Edits to a nanobody against an SRPBCC family protein

The target is an SRPBCC family protein from Alphaproteobacteria: MTDAIQKTIEIKAPVERVWGALTDHEEFGAWFRVRLDGPFVVGGMSRGRMTYPGYENYPWDARVLVMDAPRLFAFEWPHIEAPDEDPDRAAWTRVEFRLEPTPAGTRLTVTESGFDALPPDRRVEFMRRNEGGWAIQLENIKAHVAG

The starting nanobody, numbered sequentially along its chain, is: QVQLQESGGGLVQAGGSLRLSCAASGGLSSFAQVAWFRQAPGKAREFAAGISLSSDKTDYEDSVKGRFTISRDNAKNTMYLQMNSLKPEDTAVYYCAANIVWFVKPKIKEETMEYWGKGTQVTVSS

This is the structural model for those sequences.
């Protein structure tokens, strides 16, 4: 039984550039496809709305946990299915971005953990979707940095 | 940039078959769902067939069930619609469409499709 998703991508850019793409809220919003209301603040809530067509009413909510520049950015976020669900009544998982410099650029690893807090039937579905979602998002940030 | 391009349309007699293709220049593997919509003359564009790429679950509009089969070939980045036992009421422009929504259980609706092909005409003569 797996409690975590982990994905790694190699990005041909310095660690500081990748850090900026992760932690500047406008850049994050561009590749993640979310309109964030303001900057990330450790200990605070990040809020916004997704920008996917037909899903513009779906909320982004995240509690920012760590911003240890330039190597570690982490937050928690709730797992809701409907946009009007109360996030305070949902289960939350932790998302962690870790950056390692490499000779050719940056190794970026995302880890999402804590899925054992979800009911078993929702756990499997959310993990499957988020596994695919992180694969997409890692390609999005790579493309964003390259452009 | 992702582009979708349909092919395989044409004129066919009632009872005949056609296979439509939809080539995805940026690759199919990034999409959550791919689907065919169709628009008959003077009517709204409507769902015909769809497939969720994470589960391979398919769905069909009632009037095409048993006659149409959606499939994909990830190595060729191509989605297919096999259309058998065609009827004059199947006459329409057929569009392939796709989305990349991952954060909810996705629904195949015109409004949630982000990428669209230009369409290919299918004409079924009686």

None of these binders has been made or tested, so all structures and binding effects are computed predictions.

The first mutant, F103N, is predicted to bind far more loosely than the parent sequence. The binder's F103, in CDR3, lies against target M50, Y52, Y55 and Y58, and its backbone hydrogen-bonds to Y58. With asparagine there, the model finds no reliable placement. A small polar amide is probably a poor substitute for a ring among these methionine and tyrosine side chains.

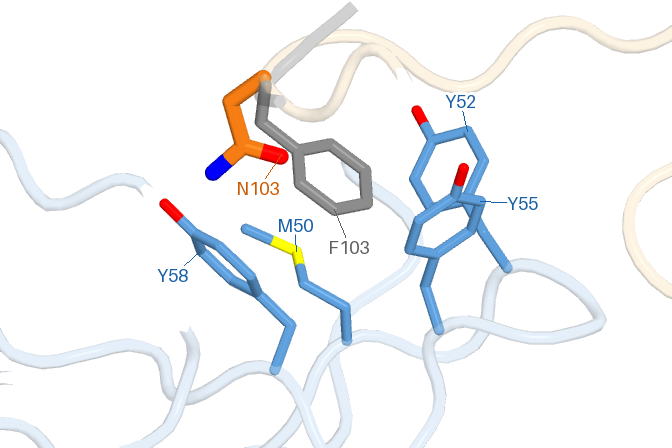
F103N laid onto the parent's pose beside target M50, Y52, Y55 and Y58, with the old side chain gray, the new one orange and target residues blue. The close-ups each come from a single predicted structure, whose polar contacts are dashed; the text counts only contacts that most of the models share.

The F103Y mutant is expected to lose much of its affinity. Tyrosine keeps the ring and adds only a hydroxyl, yet the modelled complex is again uncertain. Burying that polar tip may be costly, though there are no dependable contacts to check this against.

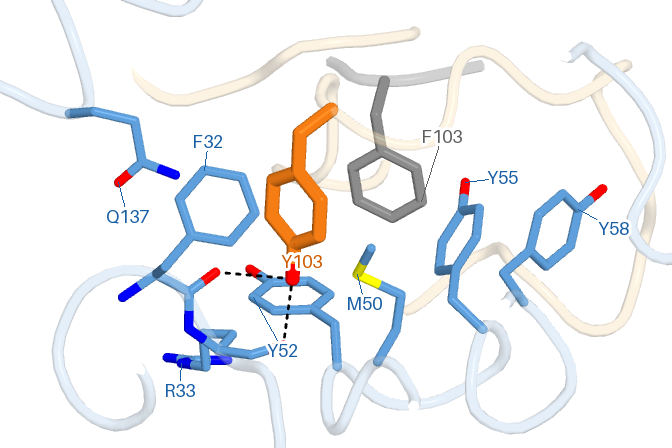
F103Y with target F32, R33, M50, Y52, Y55, Y58 and Q137.

With T112W, predicted binding drops sharply. The binder's T112, also in CDR3, rests against target loop residues G54 and Y55. The mutant has no trustworthy docked position, and my guess is that an indole is too bulky so close to that loop.

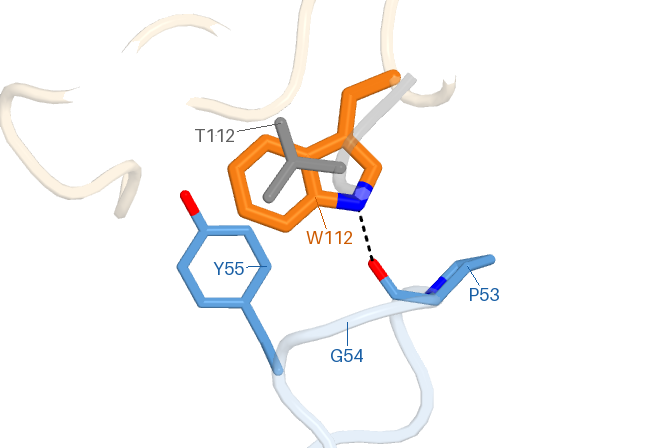
T112W with target P53, G54 and Y55.

Q33H/K105D is modelled as tighter than the parent sequence. Binder position 33, in CDR1, has no consistent contact with the target as either residue. In CDR3, K105 has a backbone hydrogen bond to target E81, whereas D105 sits near target E125, normally an unfavorable pairing of negative charges. The backbone bond to target R129 passes from binder W102 to F103, while W102 loses target Q137 and F103 loses its bond to target Y58. These contacts don't explain the gain, and neither edit can be credited alone. Both carry forward.

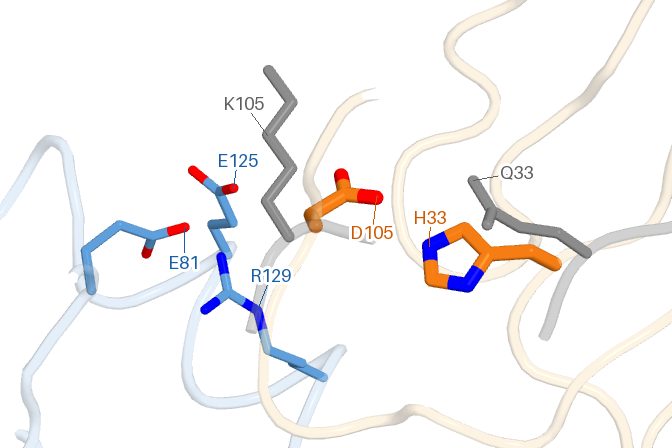
K105D, from Q33H/K105D, with target E81, E125 and R129.

The P106D mutant is predicted to gain affinity. Proline at this CDR3 position simply leans against target Y55, while aspartate hydrogen-bonds to it. A carboxylate is a good acceptor for a tyrosine hydroxyl, so the new polar contact plausibly accounts for the gain. D106 joins the parent sequence.

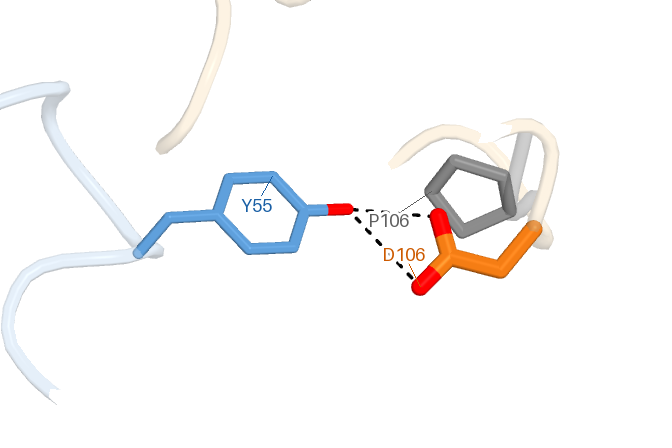
P106D with target Y55.

Given S54W, computed binding stays about level. The binder's S54, in CDR2, only grazes R128 and R129 on a target helix, and tryptophan lies against both. Indoles often pair well with arginine, but the extra contact brings no evident benefit here, so the serine stays.

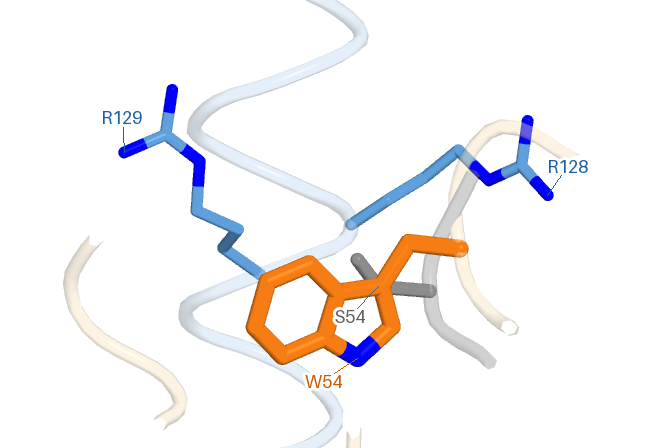
S54W with target R128 and R129.

V104L is predicted to be much looser than the parent sequence. Both valine and leucine at this CDR3 position touch target Y55 and Y58, so the contacts don't explain the drop. Valine's shorter, beta-branched shape may fit better or help hold the loop's conformation.

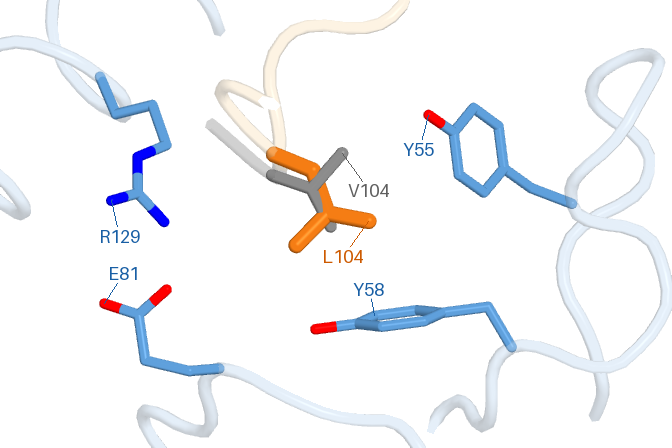
V104L with target Y55, Y58, E81 and R129.

The W102F mutant is expected to suffer a large loss of affinity. In the parent, CDR3's W102 sits against target F32 and G133 and hydrogen-bonds to target Y52. Phenylalanine instead meets target I136 and Q137, bonding to Y52 through its backbone, and the nanobody settles differently. Binder F103 leaves target M50, Y52 and Y55 for F32, W77 and N130. The indole seems to keep both binder residues in place, which a smaller ring without an NH cannot do.

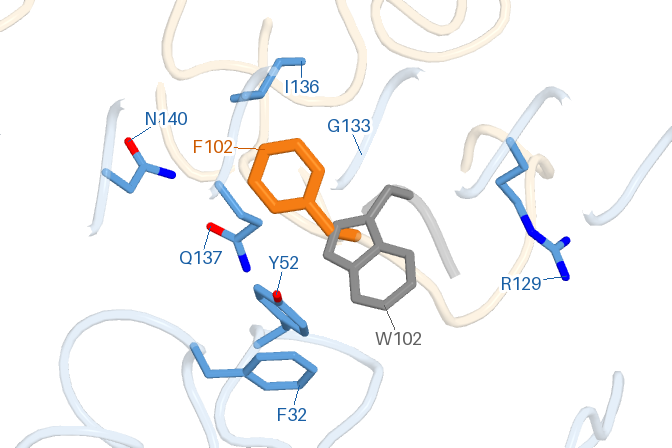
W102F with target F32, Y52, R129, G133, I136, Q137 and N140.

Predicted binding also falls steeply with W102E. Glutamate touches target G133 and I136 but lacks tryptophan's contact with F32 and its bond to Y52. Binder F103 relocates just as it does with W102F. Seeing this with two such different replacements suggests that the main cause is the missing tryptophan.

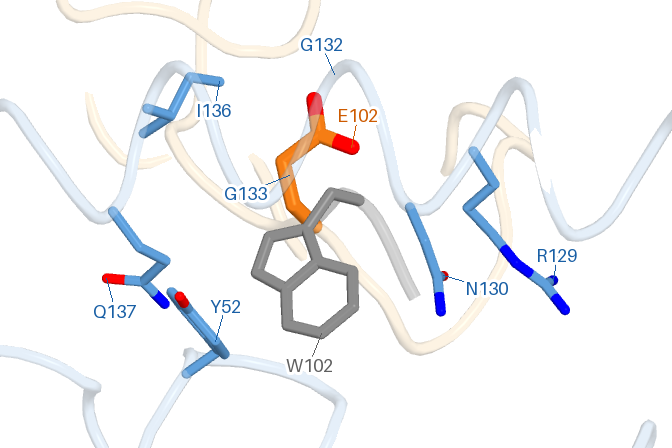
W102E with target Y52, R129, N130, G132, G133, I136 and Q137.

F103Y/E114L is modelled as far looser than the parent sequence. Y103 keeps target M50 and Y58, adds I80 and bonds to the backbone of P59, but gives up Y52 and Y55. At the end of CDR3, E114 has a salt bridge to target R33 and touches P53, while leucine only contacts target Y52. The binder moves, losing the W102 bond to target Y52 and the V104 contact with target Y55. F103Y alone is already damaging in the starting background, so the cost of losing the salt bridge is unknown.

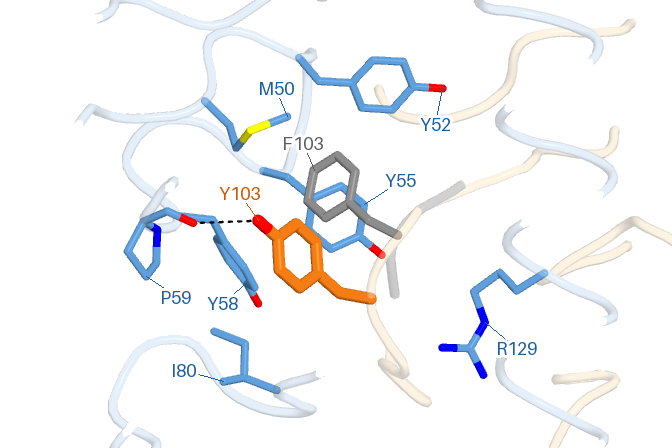
F103Y, from F103Y/E114L, with target M50, Y52, Y55, Y58, P59, I80 and R129.

The V101F/F103W mutant is predicted to keep roughly the parent's affinity. In CDR3, F101 retains valine's contacts with target Y52 and Y55 and adds M50. W103 leaves the phenylalanine's site for target F32, W77, N130, G133, W134 and Q137. Binder W102 loses target F32 and its bond to Y52, touching R129 and G132 instead. It looks as though F101 partly fills the vacated site while W103 takes over W102's role. The pair is not kept.

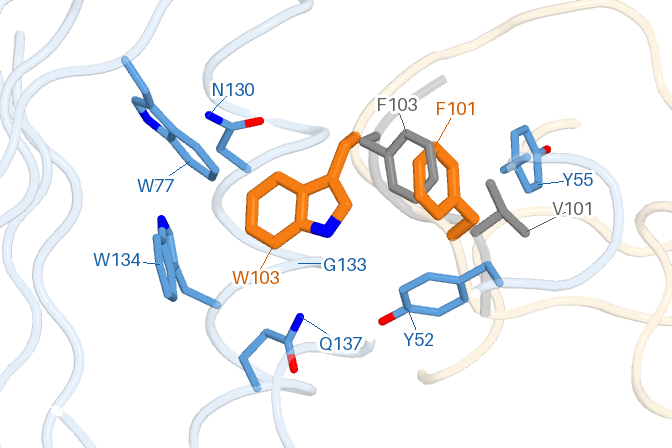
V101F/F103W with target Y52, Y55, W77, N130, G133, W134 and Q137.

With D105P/E111N, computed binding drops. Proline removes the negative charge near target E125 and only brushes target E81 and R129. CDR3 position 111 makes marginal contact with target P53 and G54 either way, and binder W102 gains target N130 and I136. Nothing there clearly explains the loss, which could come from either edit.

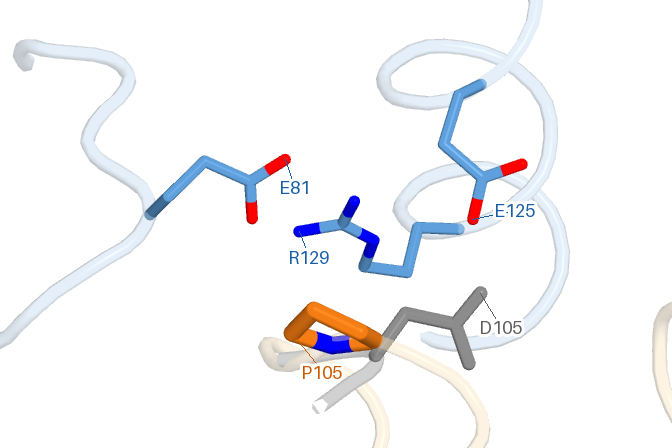
D105P, from D105P/E111N, with target E81, E125 and R129.

D105I is predicted to be far looser than the parent sequence. Isoleucine trades the apparent charge repulsion for direct contact with target E125 and R129, but binder V104 loses target Y58. Aspartate may suit the loop's shape or these charged surroundings better than a hydrophobic residue does.

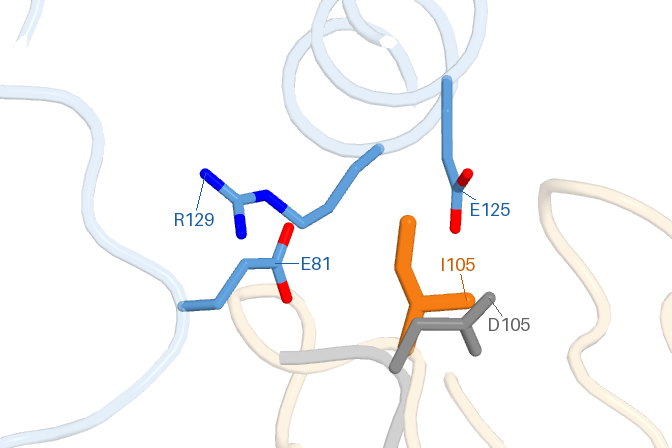
D105I with target E81, E125 and R129.

The D106F mutant is expected to lose affinity. The hydrogen bond to target Y55 disappears, and the ring finds no lasting partner. As with P106D, the comparison suggests that this position benefits from a polar bond to the tyrosine.

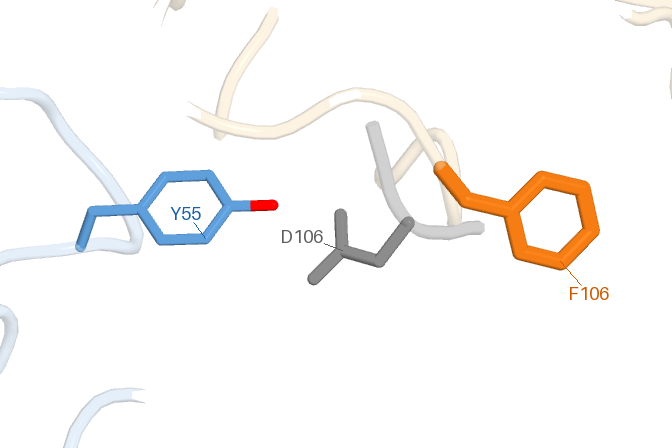
D106F with target Y55.

Given K109R, predicted binding rises. Lysine at this CDR3 position only skims target G54 and Y55. Arginine hydrogen-bonds to the backbone of G54, and binder D106 now nestles against target Y55 as well. The charge is unchanged, so the guanidinium's reach and bonding geometry are the likely advantage. This edit is kept.

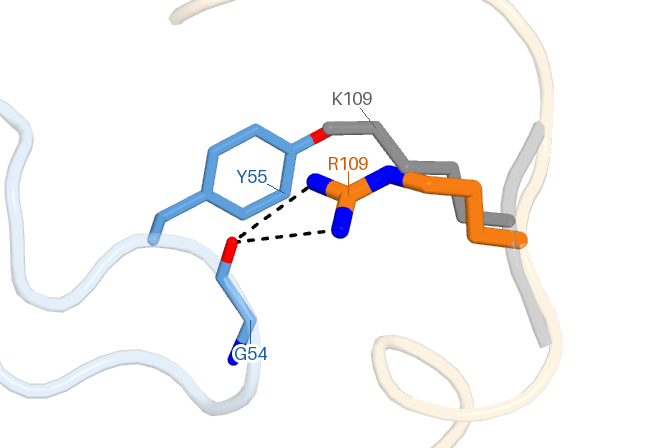
K109R with target G54 and Y55.

The best design overall is Q33H/K105D/P106D/K109R, with a confidently modelled interface and much stronger predicted binding than the start: QVQLQESGGGLVQAGGSLRLSCAASGGLSSFAHVAWFRQAPGKAREFAAGISLSSDKTDYEDSVKGRFTISRDNAKNTMYLQMNSLKPEDTAVYYCAANIVWFVDDKIREETMEYWGKGTQVTVSS

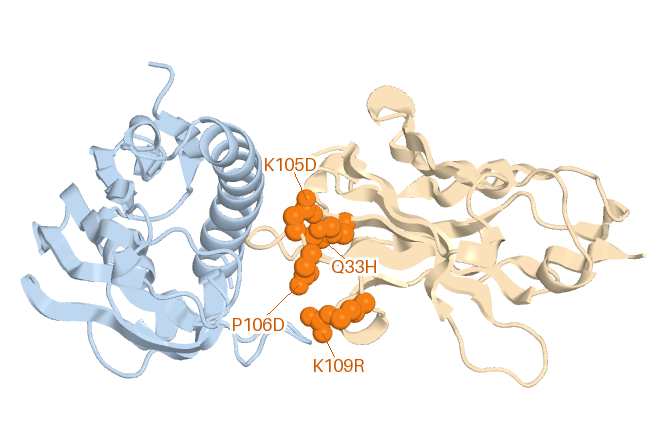
The whole final complex, with the target pale blue, the binder pale orange and side chains that differ from the start as orange spheres.

For this target, the predictions favor a CDR3 with a closely fitted hydrophobic core. That means W102 against target F32, W77 and G133 with a hydrogen bond to Y52, F103 against target M50, Y52, Y55 and Y58, and V104 against target Y55 and Y58. Binder I100 and V101 add contact with target Y52. Around the core, they favor polar bonds to the target's loop, from binder D106 to Y55 and from binder R109 to the G54 backbone, along with a small residue at 112 and aspartate over isoleucine at 105. Binder E114 and K57 form salt bridges to target R33 and E125, though neither is tested alone.

The predictions argue against replacing binder W102, putting a polar group at 103, placing leucine at 104 or tryptophan at 112, and using hydrophobic residues at 105 or 106. Larger aromatics are tolerated at 54 and as the V101F/F103W pair, but bring no predicted gain.